User: A methionine near the end of the chain marks the site of interest on this target, a four helix bundle protein from Allisonella.

The target sequence is: MGKTRGSFKTLSVYQDALHLVDLSYELIKIFPKQEKYNISDRLLRASTSVTLNIAEGNGRMTTRDYIKFLKISAGSLNEMEAIAEIAIGQKMISEPHFQKFTKHIGTTRWKLIRLIKRLQTMEPQE

The starting design, a 63-residue minibinder, is: SIEEDLLKLNLQEKLLLMKILDQGITDPEELDSYAEGYSSSFARLIDLIKEGKMQEVIDEVDD

The predicted pose of the binder on its target:
């Protein structure tokens, strides 16, 4: 069916994950330059991992596989939050930057968990 | 039942149903276009939505 092309693009959680990528690229601009190959790099990789695993799972054939990839995205959100905690603790970012970033992480996490639960509800127990 | 039909959906049908529910799609022509080529279980759920019973389907999915 041609409906699977672009189907992940209409998911609200996918759009939030894309926005997290944008926010991550903006946030690292204020990290110290010595972090370029450390937590700046890790933040960018974690943010793209959220997005890419949602898309990868959407293309899988089974609900169980999709849930597996969605859980990988959830882990990447946790890594992003930990990096934000490090960044504010080291005074690399301001409290407003931290609050804005982590609020968006929380919104994305909520939508991701809701998607996982709905898929689990529609999956027969074996 | 709604529950029985939900459990028979394949992944693509589950994803499409969730899109319909999240976006509140009730236009019969749009719903008919989605139902083409999918299982009888999916078609029954689409018929319920066309009959104005979308909330009953949402309640089962979120249960």
């Amino acid at each position: 069916m041609g409906k699977t092309r672009g189907s992940f693009k209409t998911l609200s959680v996918y759009q939030d994950a894309l926005h997290l990528v944008d926010l991550s690229y903006e946030l690292i601009k204020i990290f110290p330059k010595q972090e370029k190959y450390n937590i700046s790099d890790r933040l960018l990789r974690a943010s793209t991992s959220v997005t890419l695993n949602i898309a990868e799972g959407n293309g899988r054939m089974t609900t169980r596989d999709y849930i597996k990839f969605l859980k990988i995205s959830a882990g990447s959100l946790n890594e992003m939050e930990a990096i934000a905690e490090i960044a504010i603790g080291q005074k690399m970012i301001s409290e407003p930057h931290f609050q804005k970033f982590t609020k968006h992480i929380g919104t994305t996490r909520w939508k991701l968990i809701r998607l996982i639960k709905r898929l689990q509800t529609m999956e027969p127990q074996e | 039942s709604i529950e029985e039909d939900l459990l028979k959906l394949n992944l693509q049908e589950k994803l499409l149903l969730m899109k319909i529910l999240d976006q509140g799609i009730t236009d019969p022509e749009e719903l008919d276009s989605y139902a083409e080529g999918y299982s009888s279980s999916f078609a029954r759920l689409i018929d319920l939505i066309k009959e104005g019973k979308m909330q009953e389907v949402i309640d089962e999915v979120d249960d």

How are its variants judged?

Expert: Every structure and outcome here is computed, so better and worse refer to predictions and not to measured affinities. Each design adds mutations to the running best, initially the starting design, and replaces it only if it ranks higher.

User: Does M18Q leave the binder's affinity intact?

Expert: No, predicted affinity drops. The mutation puts a polar amide in place of a flexible, hydrophobic side chain in the binder's second helix. Neither version has a reliable placement on the target, so contacts cannot explain the drop.

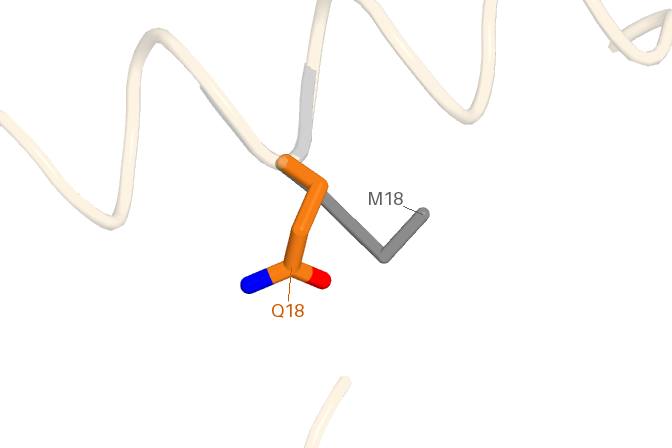
M18Q, with the old binder laid onto the new pose and no target residue near enough to draw; close-ups show old side chains in gray, new ones in orange and target residues in blue. In every panel, a dashed line is a polar contact in that particular model; only those that persist from model to model count as bonds in the text.

User: Does the design with L11F and L15V bind less or more avidly than the running best?

Expert: Less avidly, by prediction. Two leucines in the binder's second helix become a bulkier aromatic and a shorter, branched residue. The pose is uncertain before and after, and this design cannot separate the two effects.

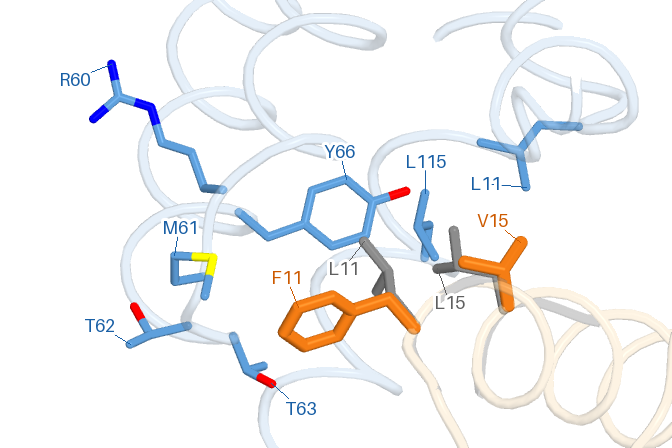
L11F and L15V, with the old binder laid onto the new pose, beside target L11, R60, M61, T62, T63, Y66 and L115.

User: Does K14R bring about stronger binding?

Expert: No, modelled binding weakens. Arginine keeps the positive charge at this second-helix position but ends in a broader, flatter group. With no dependable pose, the cause stays open.

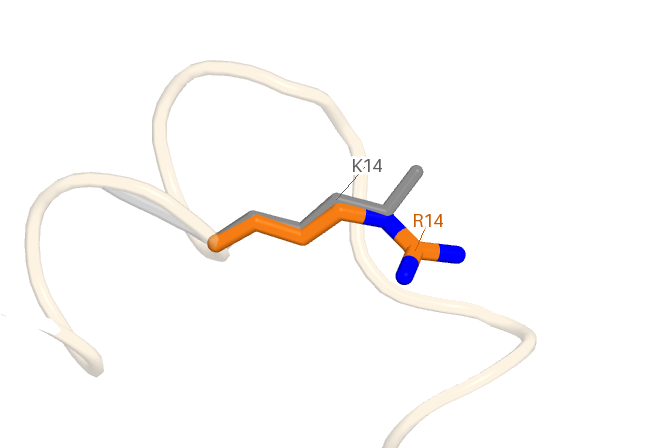
K14R, with the old binder laid onto the new pose and no target residue within drawing range.

User: Is affinity preserved with L6G and M18E together?

Expert: No, it is predicted to fall. Glycine removes a side chain from the binder's first helix and may loosen it, while glutamate adds a charge to the second. Either could be responsible, and the docking remains unresolved.

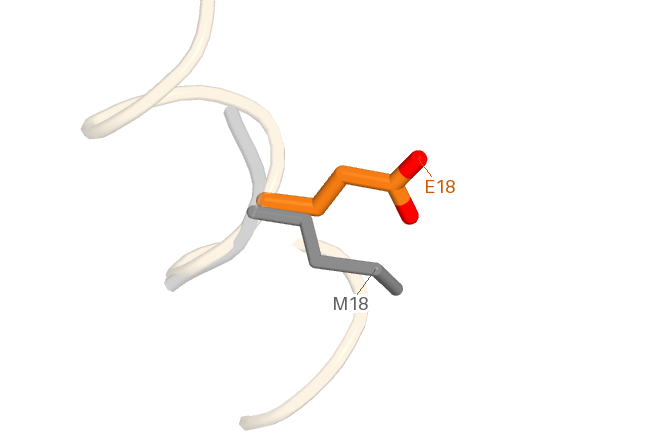
M18E, with the old binder laid onto the new pose and no target residue close enough to show.

User: With L15V alone, is binding less or more avid?

Expert: Less avid, in the prediction. There are no trustworthy contacts to compare, but valine has less reach than leucine and suits a helix less well, and either could matter.

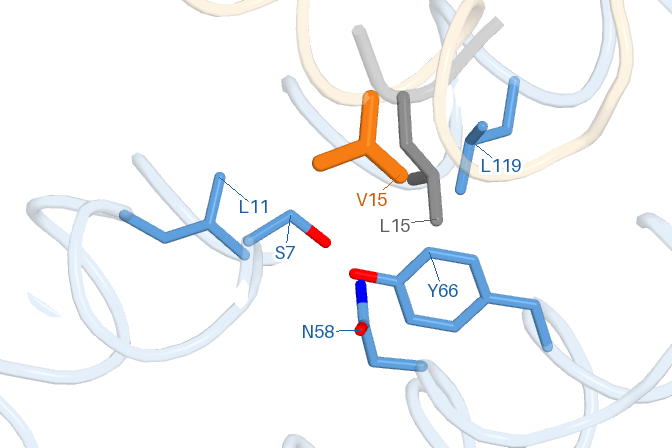
L15V beside target S7, L11, N58, Y66 and L119.

User: Does K14L give stronger binding than the running best?

Expert: No, computed binding weakens, again without a settled pose. Leucine removes the charge that arginine keeps, yet both rank below lysine, suggesting that shape may matter here as well as charge.

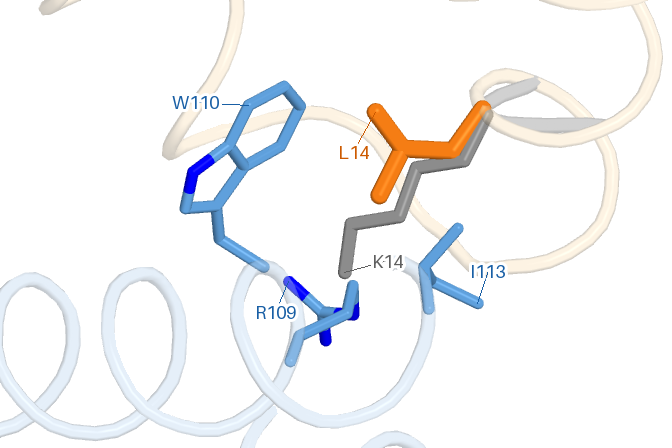
K14L, with the old binder laid onto the new pose, beside target R109, W110 and I113.

User: Does M18W leave affinity intact?

Expert: No, expected affinity drops. Tryptophan is hydrophobic like methionine, but much larger and more rigid. The placement stays uncertain, so the most one can infer is that hydrophobic bulk alone is not enough.

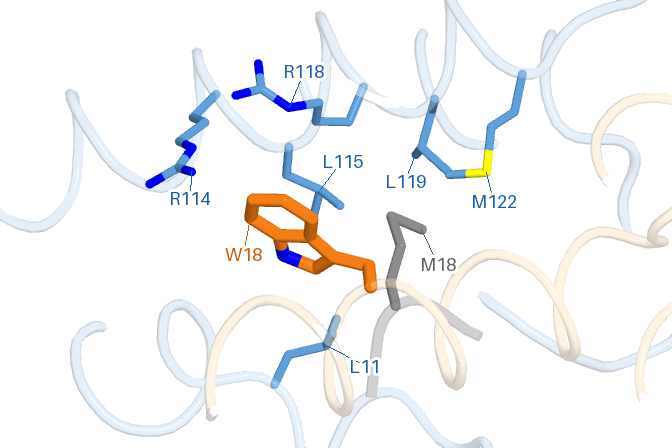
M18W beside target L11, R114, L115, R118, L119 and M122.

User: Does the L15S design bind less or more avidly?

Expert: Less avidly, as modelled, with no reliable contacts to consult. Small, polar serine and hydrophobic valine both trail leucine, which hints that binder position 15 benefits from a longer, helix-friendly side chain.

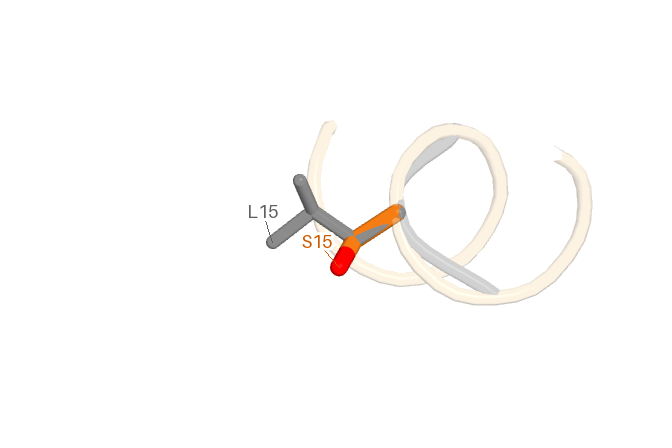
L15S, with the old binder laid onto the new pose and no target residue near enough to draw.

User: Does D62E strengthen binding?

Expert: Yes, stronger binding is predicted, and this design becomes the running best. The binder now has a well-defined pose, in which E62, in its fifth helix, forms salt bridges with target R114 and R118. Glutamate carries the same charge as aspartate one carbon farther out, which may help it meet the arginines in this particular design.

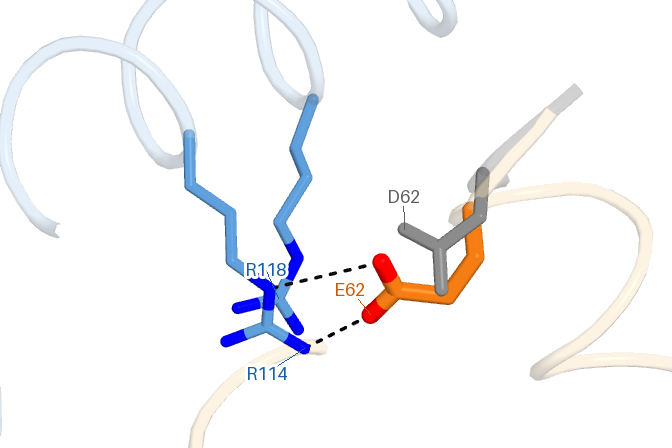
D62E beside target R114 and R118.

User: Is affinity intact after K19Y?

Expert: No, predicted affinity falls sharply. K19, in the binder's second helix, rests against target T10. With a rigid, neutral ring replacing that flexible, charged chain, the binder loses its defined pose. The T10 contact alone does not explain so large an effect.

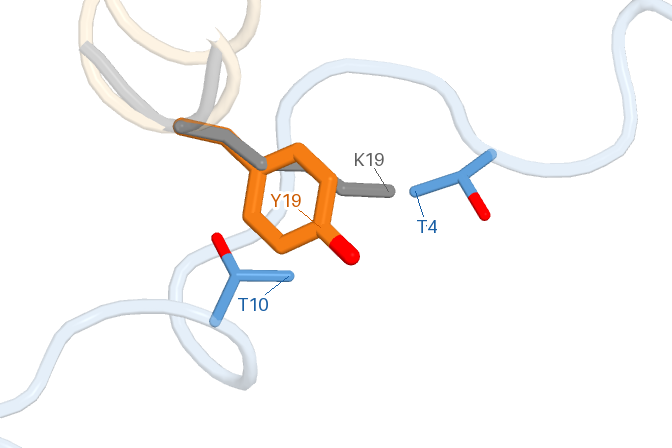
K19Y, laid onto the earlier design's pose, beside target T4 and T10.

User: Do Q12F and L17E make binding less or more avid?

Expert: Far less avid, by prediction. In the binder's second helix, Q12 lies against target G59 and L17 just grazes target M122. After the mutations, no dependable pose remains. Phenylalanine might crowd the target loop, or glutamate might sit poorly near methionine, but neither is isolated.

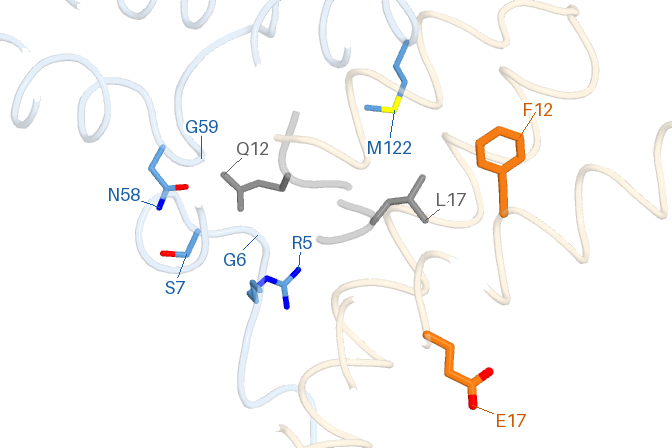
Q12F and L17E, laid onto the earlier design's pose, beside target R5, G6, S7, N58, G59 and M122.

User: Does K19D bring about stronger binding?

Expert: No, modelled binding weakens greatly, and the placement becomes uncertain. Aspartate reverses the charge and shortens the side chain that meets target T10. Lost reach or aspartate's poor fit in helices could contribute.

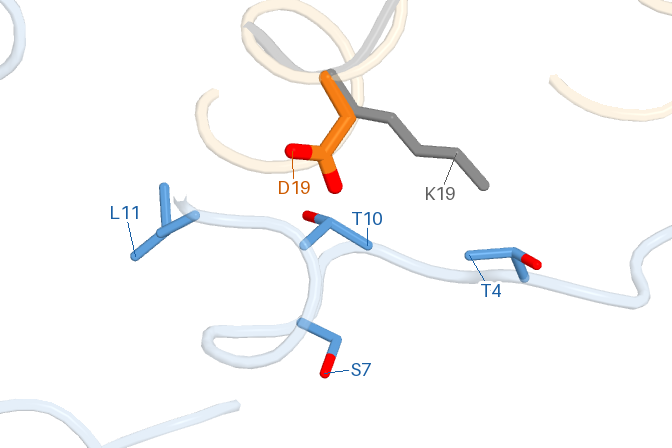
K19D, laid onto the earlier design's pose, beside target T4, S7, T10 and L11.

User: Do M18Q and K19M together leave affinity intact?

Expert: No, computed affinity drops. In the running best, binder M18 nestles among target L115, R118, L119 and M122. The variant docks differently: Q18 has no lasting partner, and M19 meets target K111 instead of T10. A polar amide plausibly suits that largely hydrophobic patch poorly, consistent with M18Q alone, though K19M may share the blame.

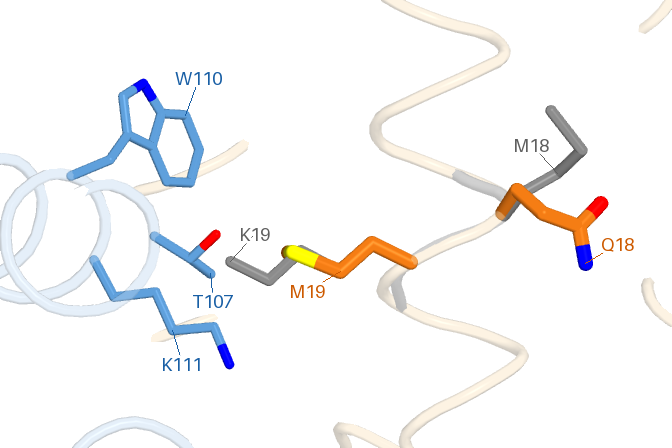
M18Q and K19M, with the old binder laid onto the new pose, beside target T107, W110 and K111.

User: Does the L7Y design bind less or more avidly than the running best?

Expert: More avidly, in the prediction, so Y7 is carried forward with E62. In the binder's first helix, leucine and tyrosine both lie against target M122, E123 and P124. The ring may cover this stretch better, as aromatics often pair well with methionine and proline. The gain comes despite binder K14 losing a hydrogen bond to the backbone of target M122.

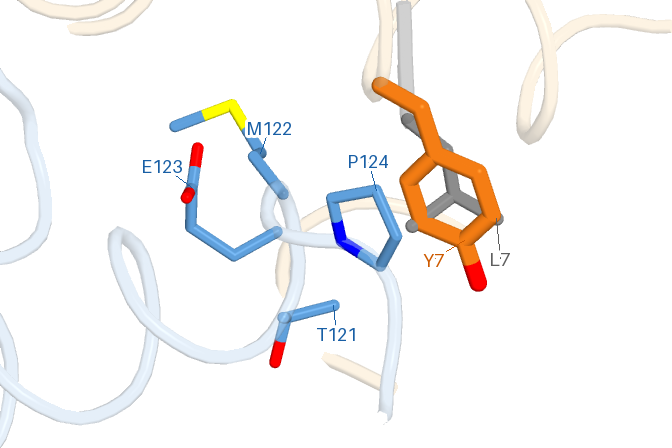
L7Y beside target T121, M122, E123 and P124.

User: Does M18I give stronger binding?

Expert: Yes, predicted binding strengthens, and I18 joins the running best. It keeps methionine's contacts with target R118, L119 and M122 but gives up L115, while binder L15 gains contact with target Y66. A compact hydrophobic residue may let the helix settle in a way that polar glutamine and bulky tryptophan do not, although those appear in earlier backgrounds.

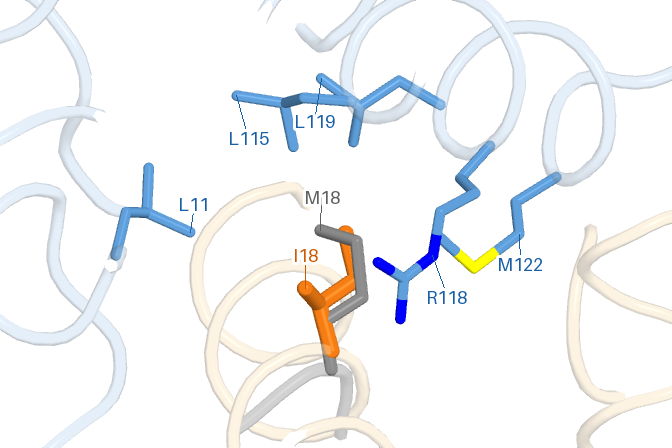
M18I beside target L11, L115, R118, L119 and M122.

User: Does K19Y, made on this running best, leave affinity intact?

Expert: Predicted affinity actually increases, and Y19 is kept. Tyrosine touches target T10 as lysine does, while binder Q12 loses contact with target G59 and binder I18 with target L119. Those changes do not explain the gain. The same mutation ranks far worse before Y7 and I18 are present, so its value apparently depends on the rest of the interface.

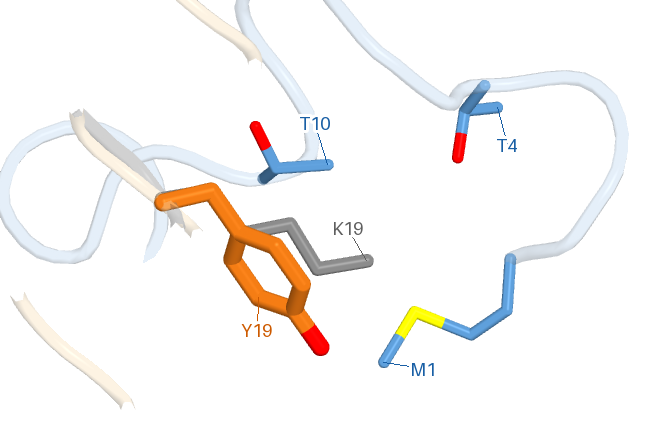
K19Y beside target M1, T4 and T10.

User: With L11A in the binder, is binding less or more avid?

Expert: Far less avid, as modelled. Binder L11 presses against target M61 and Y66, and the alanine version has no reliable pose. A lone methyl group probably cannot fill the space against those large side chains.

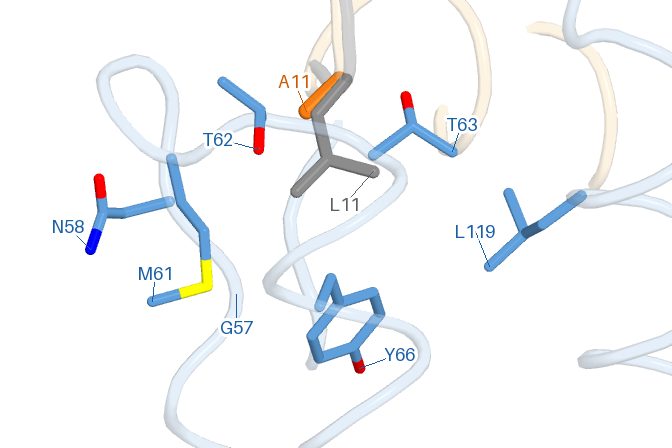
L11A, laid onto the earlier design's pose, beside target G57, N58, M61, T62, T63, Y66 and L119.

User: Do E3K and E62D bring about stronger binding than the running best?

Expert: Yes, stronger binding is predicted, and both are kept. In the binder's first helix, E3 has no steady partner, whereas K3 brushes target T121. Binder position 62 returns to aspartate and keeps its salt bridges with target R114 and R118, though both it and binder I18 stop packing against R118. Glutamate's extra length is evidently unnecessary for those bridges here, but neither mutation can be credited separately.

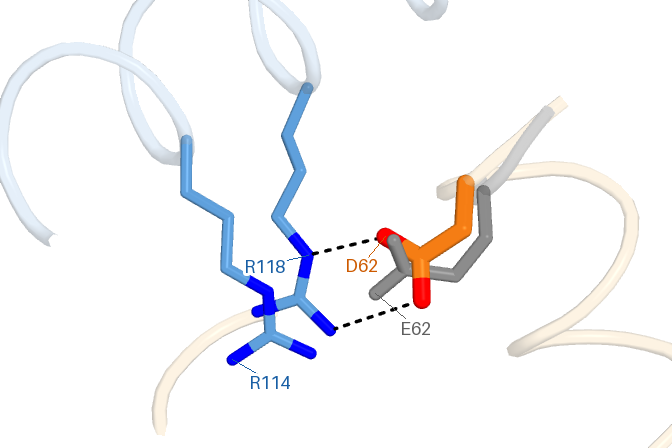
E62D beside target R114 and R118.

User: Which design is best overall?

Expert: That last one, which differs from the start by E3K, L7Y, M18I and K19Y. It ranks far above the starting design, and its interface is predicted with confidence.

Its sequence is: SIKEDLYKLNLQEKLLLIYILDQGITDPEELDSYAEGYSSSFARLIDLIKEGKMQEVIDEVDD

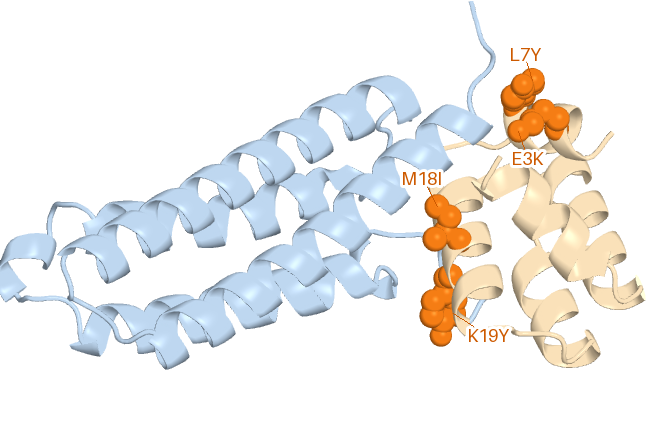
The whole final complex, with the target in pale blue, the binder in pale orange and side chains that differ from the start as orange spheres.

User: What does this target want from a binder?

Expert: The predictions favor hydrophobic cover for target M122, supplied by binder L6, Y7, I18 and V61, with an aromatic ring at position 7 and a compact hydrophobic side chain at 18. They also favor leucines at binder positions 11 and 15, the first against target M61 and Y66, the second against target G6, S7, L11 and Y66.

Complementary charges border that core. Binder K14 forms a salt bridge with target E123 and a hydrogen bond with target T63, while binder D22 and D62 pair with target R114 and R118. Either acid can make the bridges from position 62. Near the start of the target chain, binder Q12 meets G6, and binder Y19, Y34 and Y38 together cover target T4, R5 and T10, though Y19 is favored only in the design already carrying Y7 and I18.

On the binder, the predictions argue against shrinking L11 or L15, replacing K14 with arginine or leucine, putting glutamine or tryptophan at 18, and putting aspartate at 19. The warnings at 14, 15 and 18 rest largely on designs with uncertain poses, so their structural explanations remain tentative.